# Side-chain preferences of a nanobody against a DUF4177 domain-containing protein

This site on a DUF4177 domain-containing protein from Cyanophyceae posed a mixed chemical problem. Nonpolar side chains from a helix and neighbouring strands lay among arginines and acidic residues, so a binder had to cover greasy surface while accommodating charges of both signs. Nanobody (VHH) variants were compared in steps, each made from the current lead. All structures, and all gains, losses and neutral outcomes, were computed rather than measured.

Target sequence: MYQWEYRTVKFYAQGSLDAGRINEIELEDILNELGARGWELVTILPGTRANGELFDFVAVLKREVNS

Starting nanobody: QVQLVESGGGLVQAGGSLRLSCAASGRTSRIPITGWYRQAPGKQRELVAAIRLSGGTDYGDFVKGRFTISRGNAKNTVYLQMNSLSVEDTAVYYCAAASYGIQGPKEDWEDLFLKWGQGTQVTVSS

The predicted pose of the binder on its target:
């Protein structure tokens, strides 16, 4: 029977915080390191301010529970 | 790449104090959370303390106010002030860091710290 363990991690926009951009290089490195530990990215939930600016985002990760 | 180097470990008498340091070096843009873990022989590794960039802190239940985690003026160094030490505090102490925010129960954080130091030995003699 497959069971999934879920975790969330929080990222901040790079550059000035008010630029609202994701640092693609840093994110790729982090996801690869998490993947080496068995974590799969499920989705990224963007956070936006009222004006539509990206502020931060939440990555949802899953890993198979083994036993 | 971030490298974490612990220092300040050693031999101390019961009731004494030590201050551990964790210096982050290498190329890094942000370390939202830094923590201290410890492992005694034959025991599981356990959270001692963690500090966020915001200044928020969390402690393992066994700390009971005896230890204080703090950040140095240079921002790349995190300290663990350990007071009222007992033989039960004897362990290797590890610095750990994550390049993202960690949420949820502190019992579940260990697997999300991806960067670890080599450890510093703390030995408390009776």
């Amino acid at each position: 029977m497959y069971q999934w363990e879920y975790r969330t991690v929080k990222f901040y926009a790079q550059g000035s915080l008010d630029a609202g951009r994701i640092n693609e290089i840093e994110l790729e490195d982090i996801l690869n390191e998490l993947g080496a530990r068995g974590w799969e990215l499920v989705t990224i939930l963007p956070g936006t301010r009222a004006n539509g600016e990206l502020f931060d985002f939440v990555a949802v990760l899953k890993r198979e529970v083994n036993s | 790449q971030v490298q974490l180097v612990e220092s300040g470990g050693g031999l101390v008498q019961a009731g004494g104090s030590l201050r551990l340091s964790c210096a982050a070096s290498g190329r890094t843009s942000r370390i939202p959370i830094t923590g201290w873990y410890r492992q005694a022989p034959g025991k599981q590794r356990e959270l001692v303390a963690a500090i966020r960039l915001s200044g928020g802190t969390d402690y393992g239940d066994f700390v009971k106010g005896r230890f204080t985690i703090s950040r140095g003026n240079a921002k790349n160094t995190v300290y663990l002030q350990m007071n009222s030490l007992s033989v039960e505090d004897t362990a290797v102490y590890y610095c750990a860091a994550a390049s993202y925010g960690i949420q949820g129960p502190k019992e579940d954080w260990e697997d999300l710290f991806l960067k670890w130091g080599q450890g510093t030995q703390v030995t408390v003699s009776s």

Residues were numbered sequentially along each chain, without an antibody numbering scheme. The starting design, which served as the first lead, met the target mainly through its third binding loop, CDR3. Every edit was made in the binder.

## CDR3 across the helix and strands

Step 1 combined S29Y in CDR1 with L114Y in CDR3. Binder S29 only grazed target E26, whereas L114 lay against the target's helical E33, L34 and R37 and made a backbone hydrogen bond to R37. The predicted effect of S29Y/L114Y on affinity was strongly detrimental. The variant could not be placed reliably on the target. Tyrosine may have been too bulky for the leucine's place, but the edits were not separated.

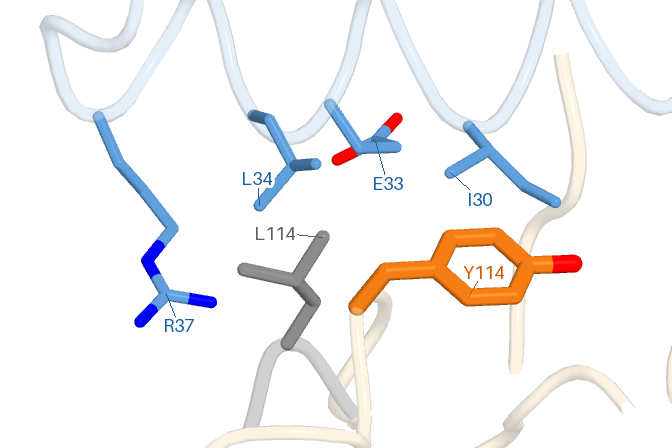
L114Y beside target I30, E33, L34 and R37, with the old side chain in gray, the new one in orange and target residues in blue. Here and below, any dashes link polar atoms that lie close in one sampled model; some don't hold up in repeat predictions, and the text doesn't count them.

Step 2 introduced D108Y at an aspartate that rested against target R7 and formed a backbone hydrogen bond to it. With D108Y included, the binder was expected to track the current lead closely, and the edit was not kept. Tyrosine preserved both contacts, suggesting that neither needed a negative charge.

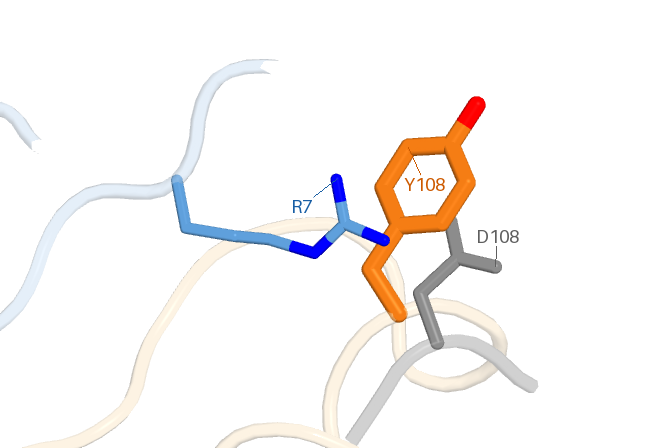
D108Y beside target R7.

Step 3 made L112Q, replacing a leucine that nestled among target R7, V9 and W39. Carrying L112Q, the binder was predicted to attach far less firmly. No dependable bound arrangement emerged. Glutamine is close to leucine in size, but its amide is costly to remove from water, which probably made it a poor partner for valine and tryptophan.

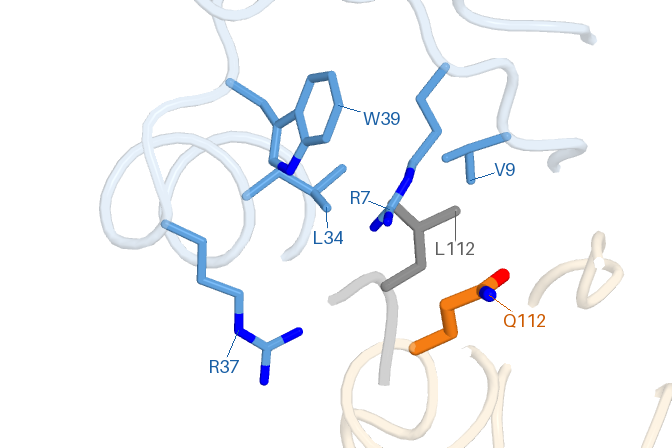
L112Q among target R7, V9, L34, R37 and W39.

## The strand edge and its surroundings

Step 4 introduced G101D where the glycine's main chain was hydrogen-bonded to that of target K10, in a strand. The computed effect on affinity was beneficial, and this variant became the current lead. Aspartate kept the main-chain bond and added a hydrogen bond to target Y12, while binder L53 also settled against Y12. Giving that tyrosine a polar partner without disturbing the backbone pairing plausibly explained the gain.

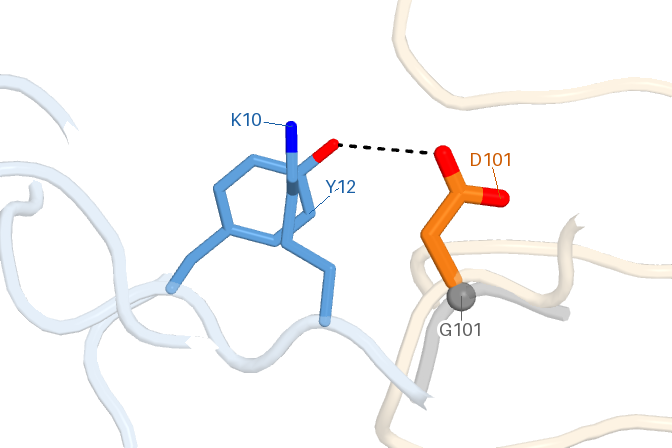
G101D beside target K10 and Y12.

Step 5 made Y100L. The tyrosine spanned target V9 and F11 on the strand and I30 and L34 on the helix. With Y100L included, the binder was predicted to underperform the current lead by a wide margin. Its position on the target became uncertain. Although nonpolar, leucine probably lacked the reach and broad, flat face needed to cover this patch.

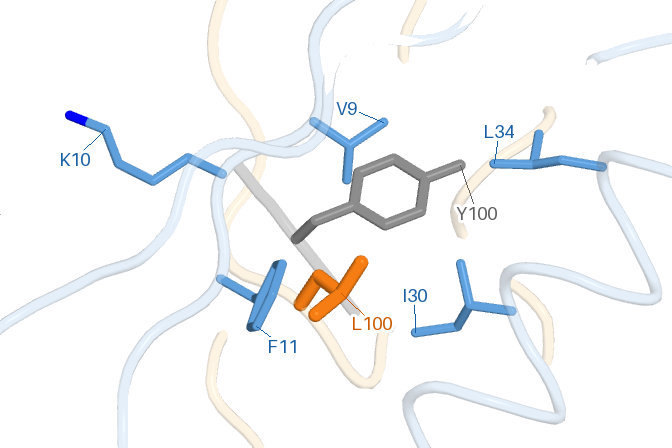
Y100L among target V9, K10, F11, I30 and L34.

Step 6 introduced D111Y at an aspartate that formed a salt bridge with target R63. Carrying D111Y, the binder was expected to hold the target much less firmly. No trustworthy model of the complex resulted. A neutral ring could not replace the charge pair, and its bulk may have added to the cost.

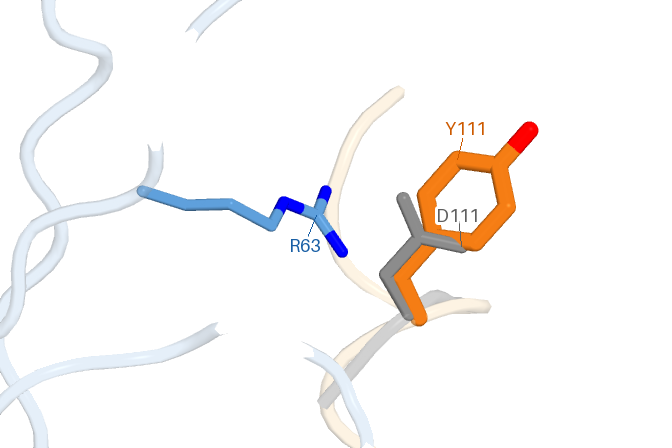
D111Y near target R63, with the variant overlaid on the earlier design's pose.

## CDR1, CDR2 and the target loop

Step 7 made P32Q in CDR1, where proline lay against target Y12. The predicted effect on affinity was favorable, and P32Q joined G101D in the current lead. Glutamine stayed against Y12, and binder R30 gained packing and a salt bridge with target E26. However, binder L53 left target Y12, binder L112 left target W39, and binder D111 came near the like-charged target E5. The benefit may have been indirect, with removal of the rigid proline letting CDR1 position R30 better.

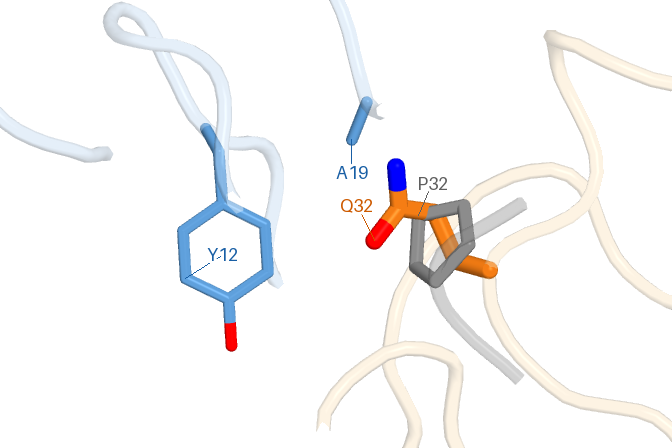
P32Q beside target Y12 and A19.

Step 8 exchanged two leucines for their isomer, L53I/L112I. Binder L53 in CDR2 touched the target's loop residues L17 and A19, and binder L112 touched target R7 and V9. With this pair included, the binder was predicted to fall far short of the current lead. I53 had no persistent contact, and I112 kept target R7 but traded V9 for W39. Binder D111 lost a salt bridge that it made with target R7 in the lead, while binder F113 gained a backbone hydrogen bond to target R37. Branching nearer the backbone may have spoiled the fit at 112, though neither edit was tested alone.

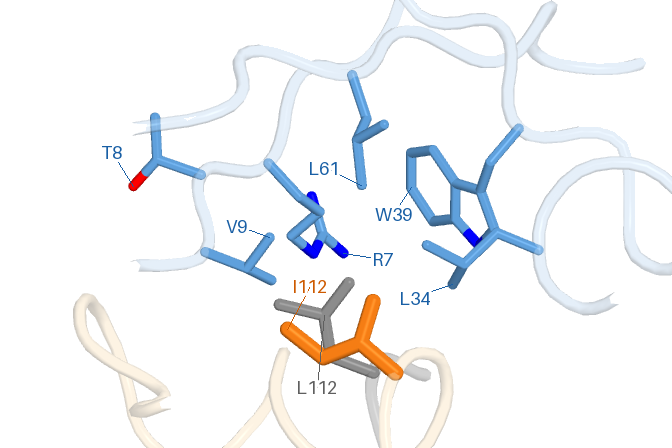
L112I among target R7, T8, V9, L34, W39 and L61.

Step 9 introduced L53R, again replacing the leucine against target L17 and A19. Carrying L53R, the binder was expected to attach about as firmly as before, and the lead was unchanged. Arginine found no lasting partner. Binder Q103 gained a hydrogen bond to target K10, and binder D111 lost both its bridge to target R7 and its closeness to E5. The leucine's loop contacts thus seemed dispensable, or were offset by these shifts.

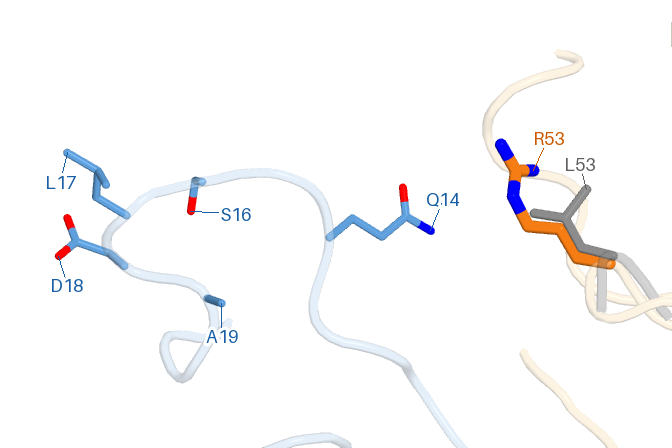
L53R near target Q14, S16, L17, D18 and A19.

## The nonpolar patch and its arginine border

Step 10 combined D108N/L114W. In the current lead, binder D108 had a salt bridge with target R7 as well as its packing and backbone bond. Binder L114 still lay on target E33, L34 and R37, with its backbone bond to R37. The modelled effect on affinity was severely detrimental. N108 lost only the salt bridge, but W114 gave up L34 and R37, lying against E33 and hydrogen-bonding to it.

The binder also shifted on the target. Its S99, D101 and D111 gained contacts with target E33, K10 and W39, respectively, while it lost the R30 bridge to target E26 and the packing of S99 and Y100 against target I30 and F11. The large indole may have levered CDR3 out of place, although the paired edits left the cause open.

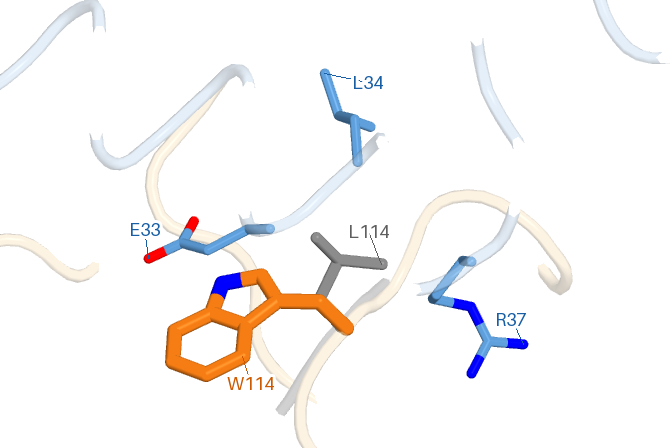
L114W beside target E33, L34 and R37.

Step 11 made D111I. The aspartate now bridged target R7 and R63 while sitting near target E5. With D111I included, the binder was expected to trail the current lead badly. No convincing placement was obtained. Together with step 6, this suggested that pairing a carboxylate with arginine was worth more than relieving any repulsion from E5.

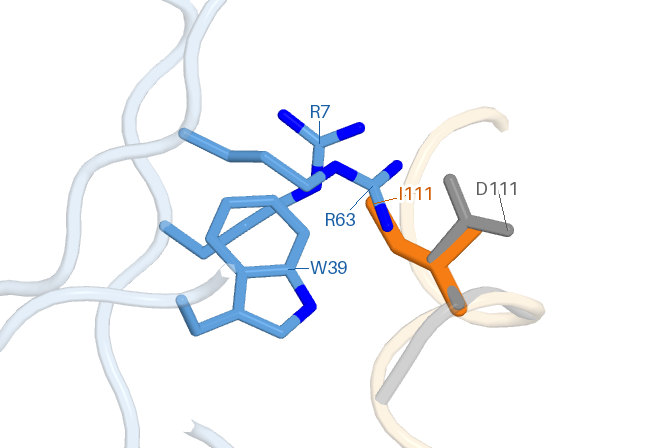
D111I near target R7, W39 and R63, with the variant overlaid on the earlier design's pose.

Step 12 combined S54Y/Y100L. Binder S54 in CDR2 lightly brushed target L17, and binder Y100 covered target V9, F11, I30 and L34. Carrying both edits, the binder was predicted to attach far less firmly. Its bound geometry could not be established. Y100L alone had done similar harm in step 5, so loss of that ring was probably sufficient, and the effect of S54Y remained unknown.

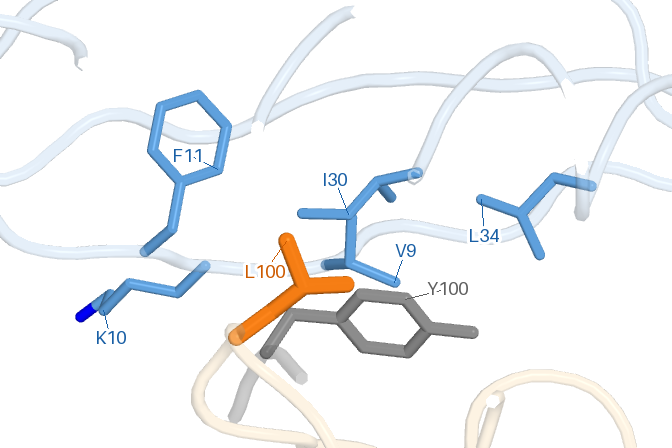
Y100L with target V9, K10, F11, I30 and L34.

Step 13 introduced D108G at the residue that engaged target R7 through packing, a salt bridge and a backbone hydrogen bond. The computed effect on affinity was detrimental. Glycine retained only the backbone bond. Binder D111 also lost its bridge to R7, although binder D111 and L112 gained packing against target R63 and W39, respectively. Lost side-chain contact with R7, or a floppier loop, could have accounted for the decline.

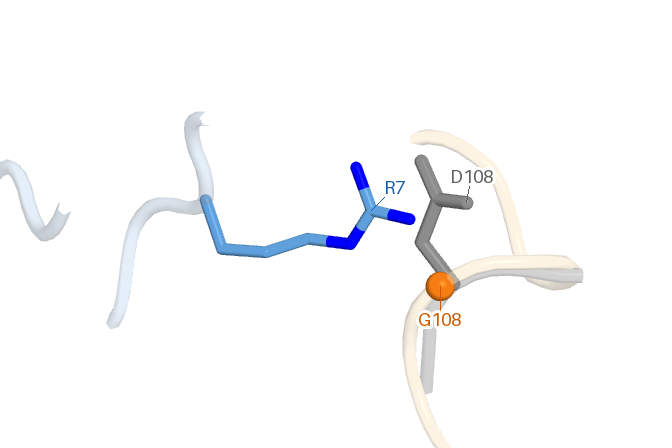
D108G beside target R7.

Step 14 repeated D108Y, now in a lead whose aspartate added a salt bridge to its other contacts with target R7. With D108Y included, the binder was predicted to roughly match the current lead, which was retained. Tyrosine gave up the bridge but kept the packing and backbone bond, and binder Q103 came against target K10. The contrast with glycine implied that a side chain resting on R7 mattered more than its charge.

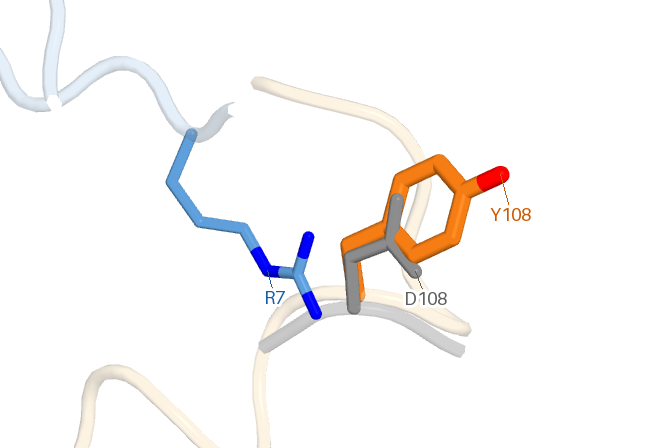
D108Y with target R7.

## The region around target K10 and Y12

Step 15 combined S99G/Q103Y in CDR3. Binder S99 rested on target I30, and Q103 made only glancing contact with target K10 and Y12. Carrying S99G/Q103Y, the binder was predicted to attach more firmly, and it became the current lead. G99 only skimmed target F11 and I30, while Y103 lay against K10. Binder Q32 gained a hydrogen bond to the backbone of target G20, binder S54 paired its backbone with that of target D18, and binder L114 lost contact with target E33. A ring along the lysine's hydrocarbon stem or extra backbone freedom from glycine may have helped, but neither edit could be credited alone.

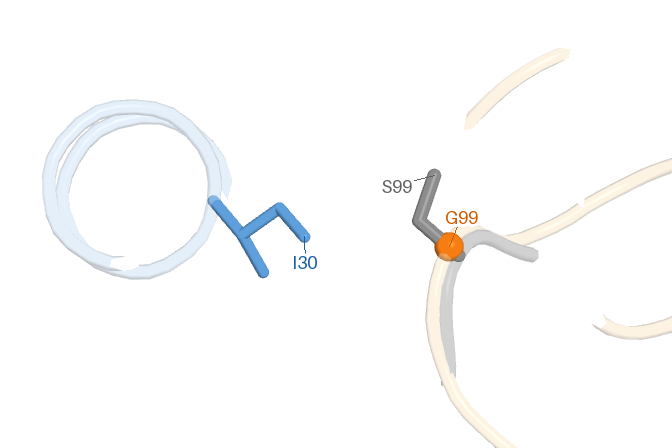
S99G beside target I30.

Step 16 combined Q32Y/S54D. Binder Q32 touched target Y12 and bonded to the backbone of G20, while binder S54 shared a main-chain hydrogen bond with target D18. The predicted effect on affinity was strongly detrimental. Y32 stayed against Y12 without the G20 bond, and D54 held no stable contact. Binder D101 gained contact with target K10 and binder Y103 with target T8, but binder D111 lost its bridge to target R7. Loss of the glutamine amide and repulsion between D54 and target D18 were both plausible causes, and the pair did not distinguish them.

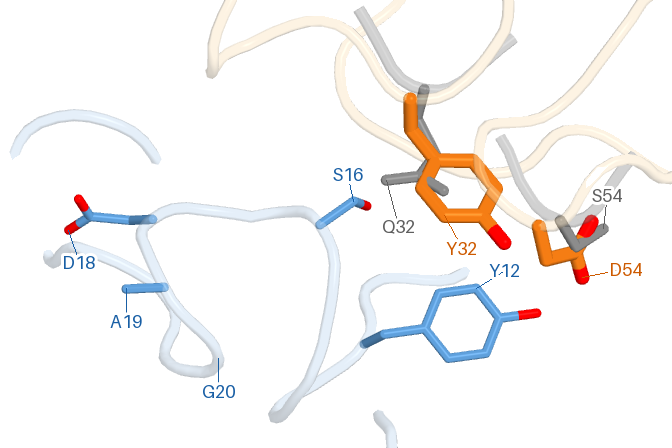
Q32Y/S54D near target Y12, S16, D18, A19 and G20.

## The whole interface

The best design overall was that of step 15, carrying P32Q/S99G/G101D/Q103Y. It was predicted to bind far better than the start, and its interface was modelled with confidence.

Final nanobody: QVQLVESGGGLVQAGGSLRLSCAASGRTSRIQITGWYRQAPGKQRELVAAIRLSGGTDYGDFVKGRFTISRGNAKNTVYLQMNSLSVEDTAVYYCAAAGYDIYGPKEDWEDLFLKWGQGTQVTVSS

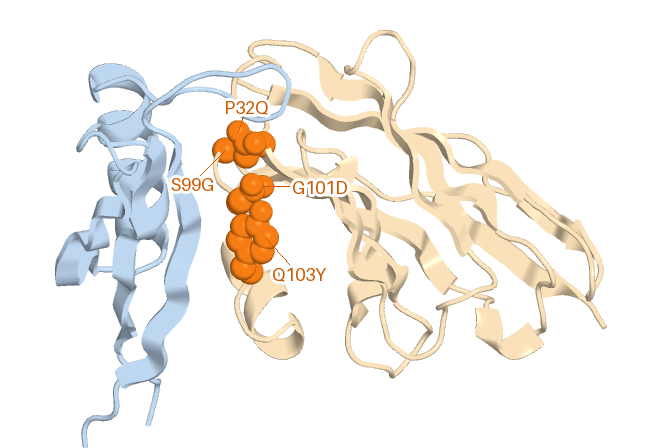
The final complex, with the target in pale blue, the binder in pale orange and side chains that differ from the start as orange spheres.

The predictions favored an interface carried by CDR3. Its nonpolar core was an aromatic ring at binder position 100 over target V9, F11, I30 and L34, with leucine at 112 against target R7 and V9. Leucine also appeared suited to 114, against target L34 and R37, although that evidence came only from paired edits. Around this core, the models preferred aspartate at 111 for target R63 and R7, aspartate at 101 for target Y12, glutamine at 32 beside target Y12 and G20, and glycine at 99 together with tyrosine at 103. Binder R30 and K115 formed salt bridges with target D29 and E33 in the final model but were never varied.

Position 108 accepted aspartate or tyrosine, and 53 accepted leucine or arginine. The predictions argued against leucine at 100, glutamine at 112, tyrosine or isoleucine at 111, and glycine at 108. Less directly, they disfavored large aromatics at 114 and the pairs L53I/L112I and Q32Y/S54D. Overall, they favored closely fitted nonpolar side chains between helix and strand, bordered by specific charge pairs and hydrogen bonds.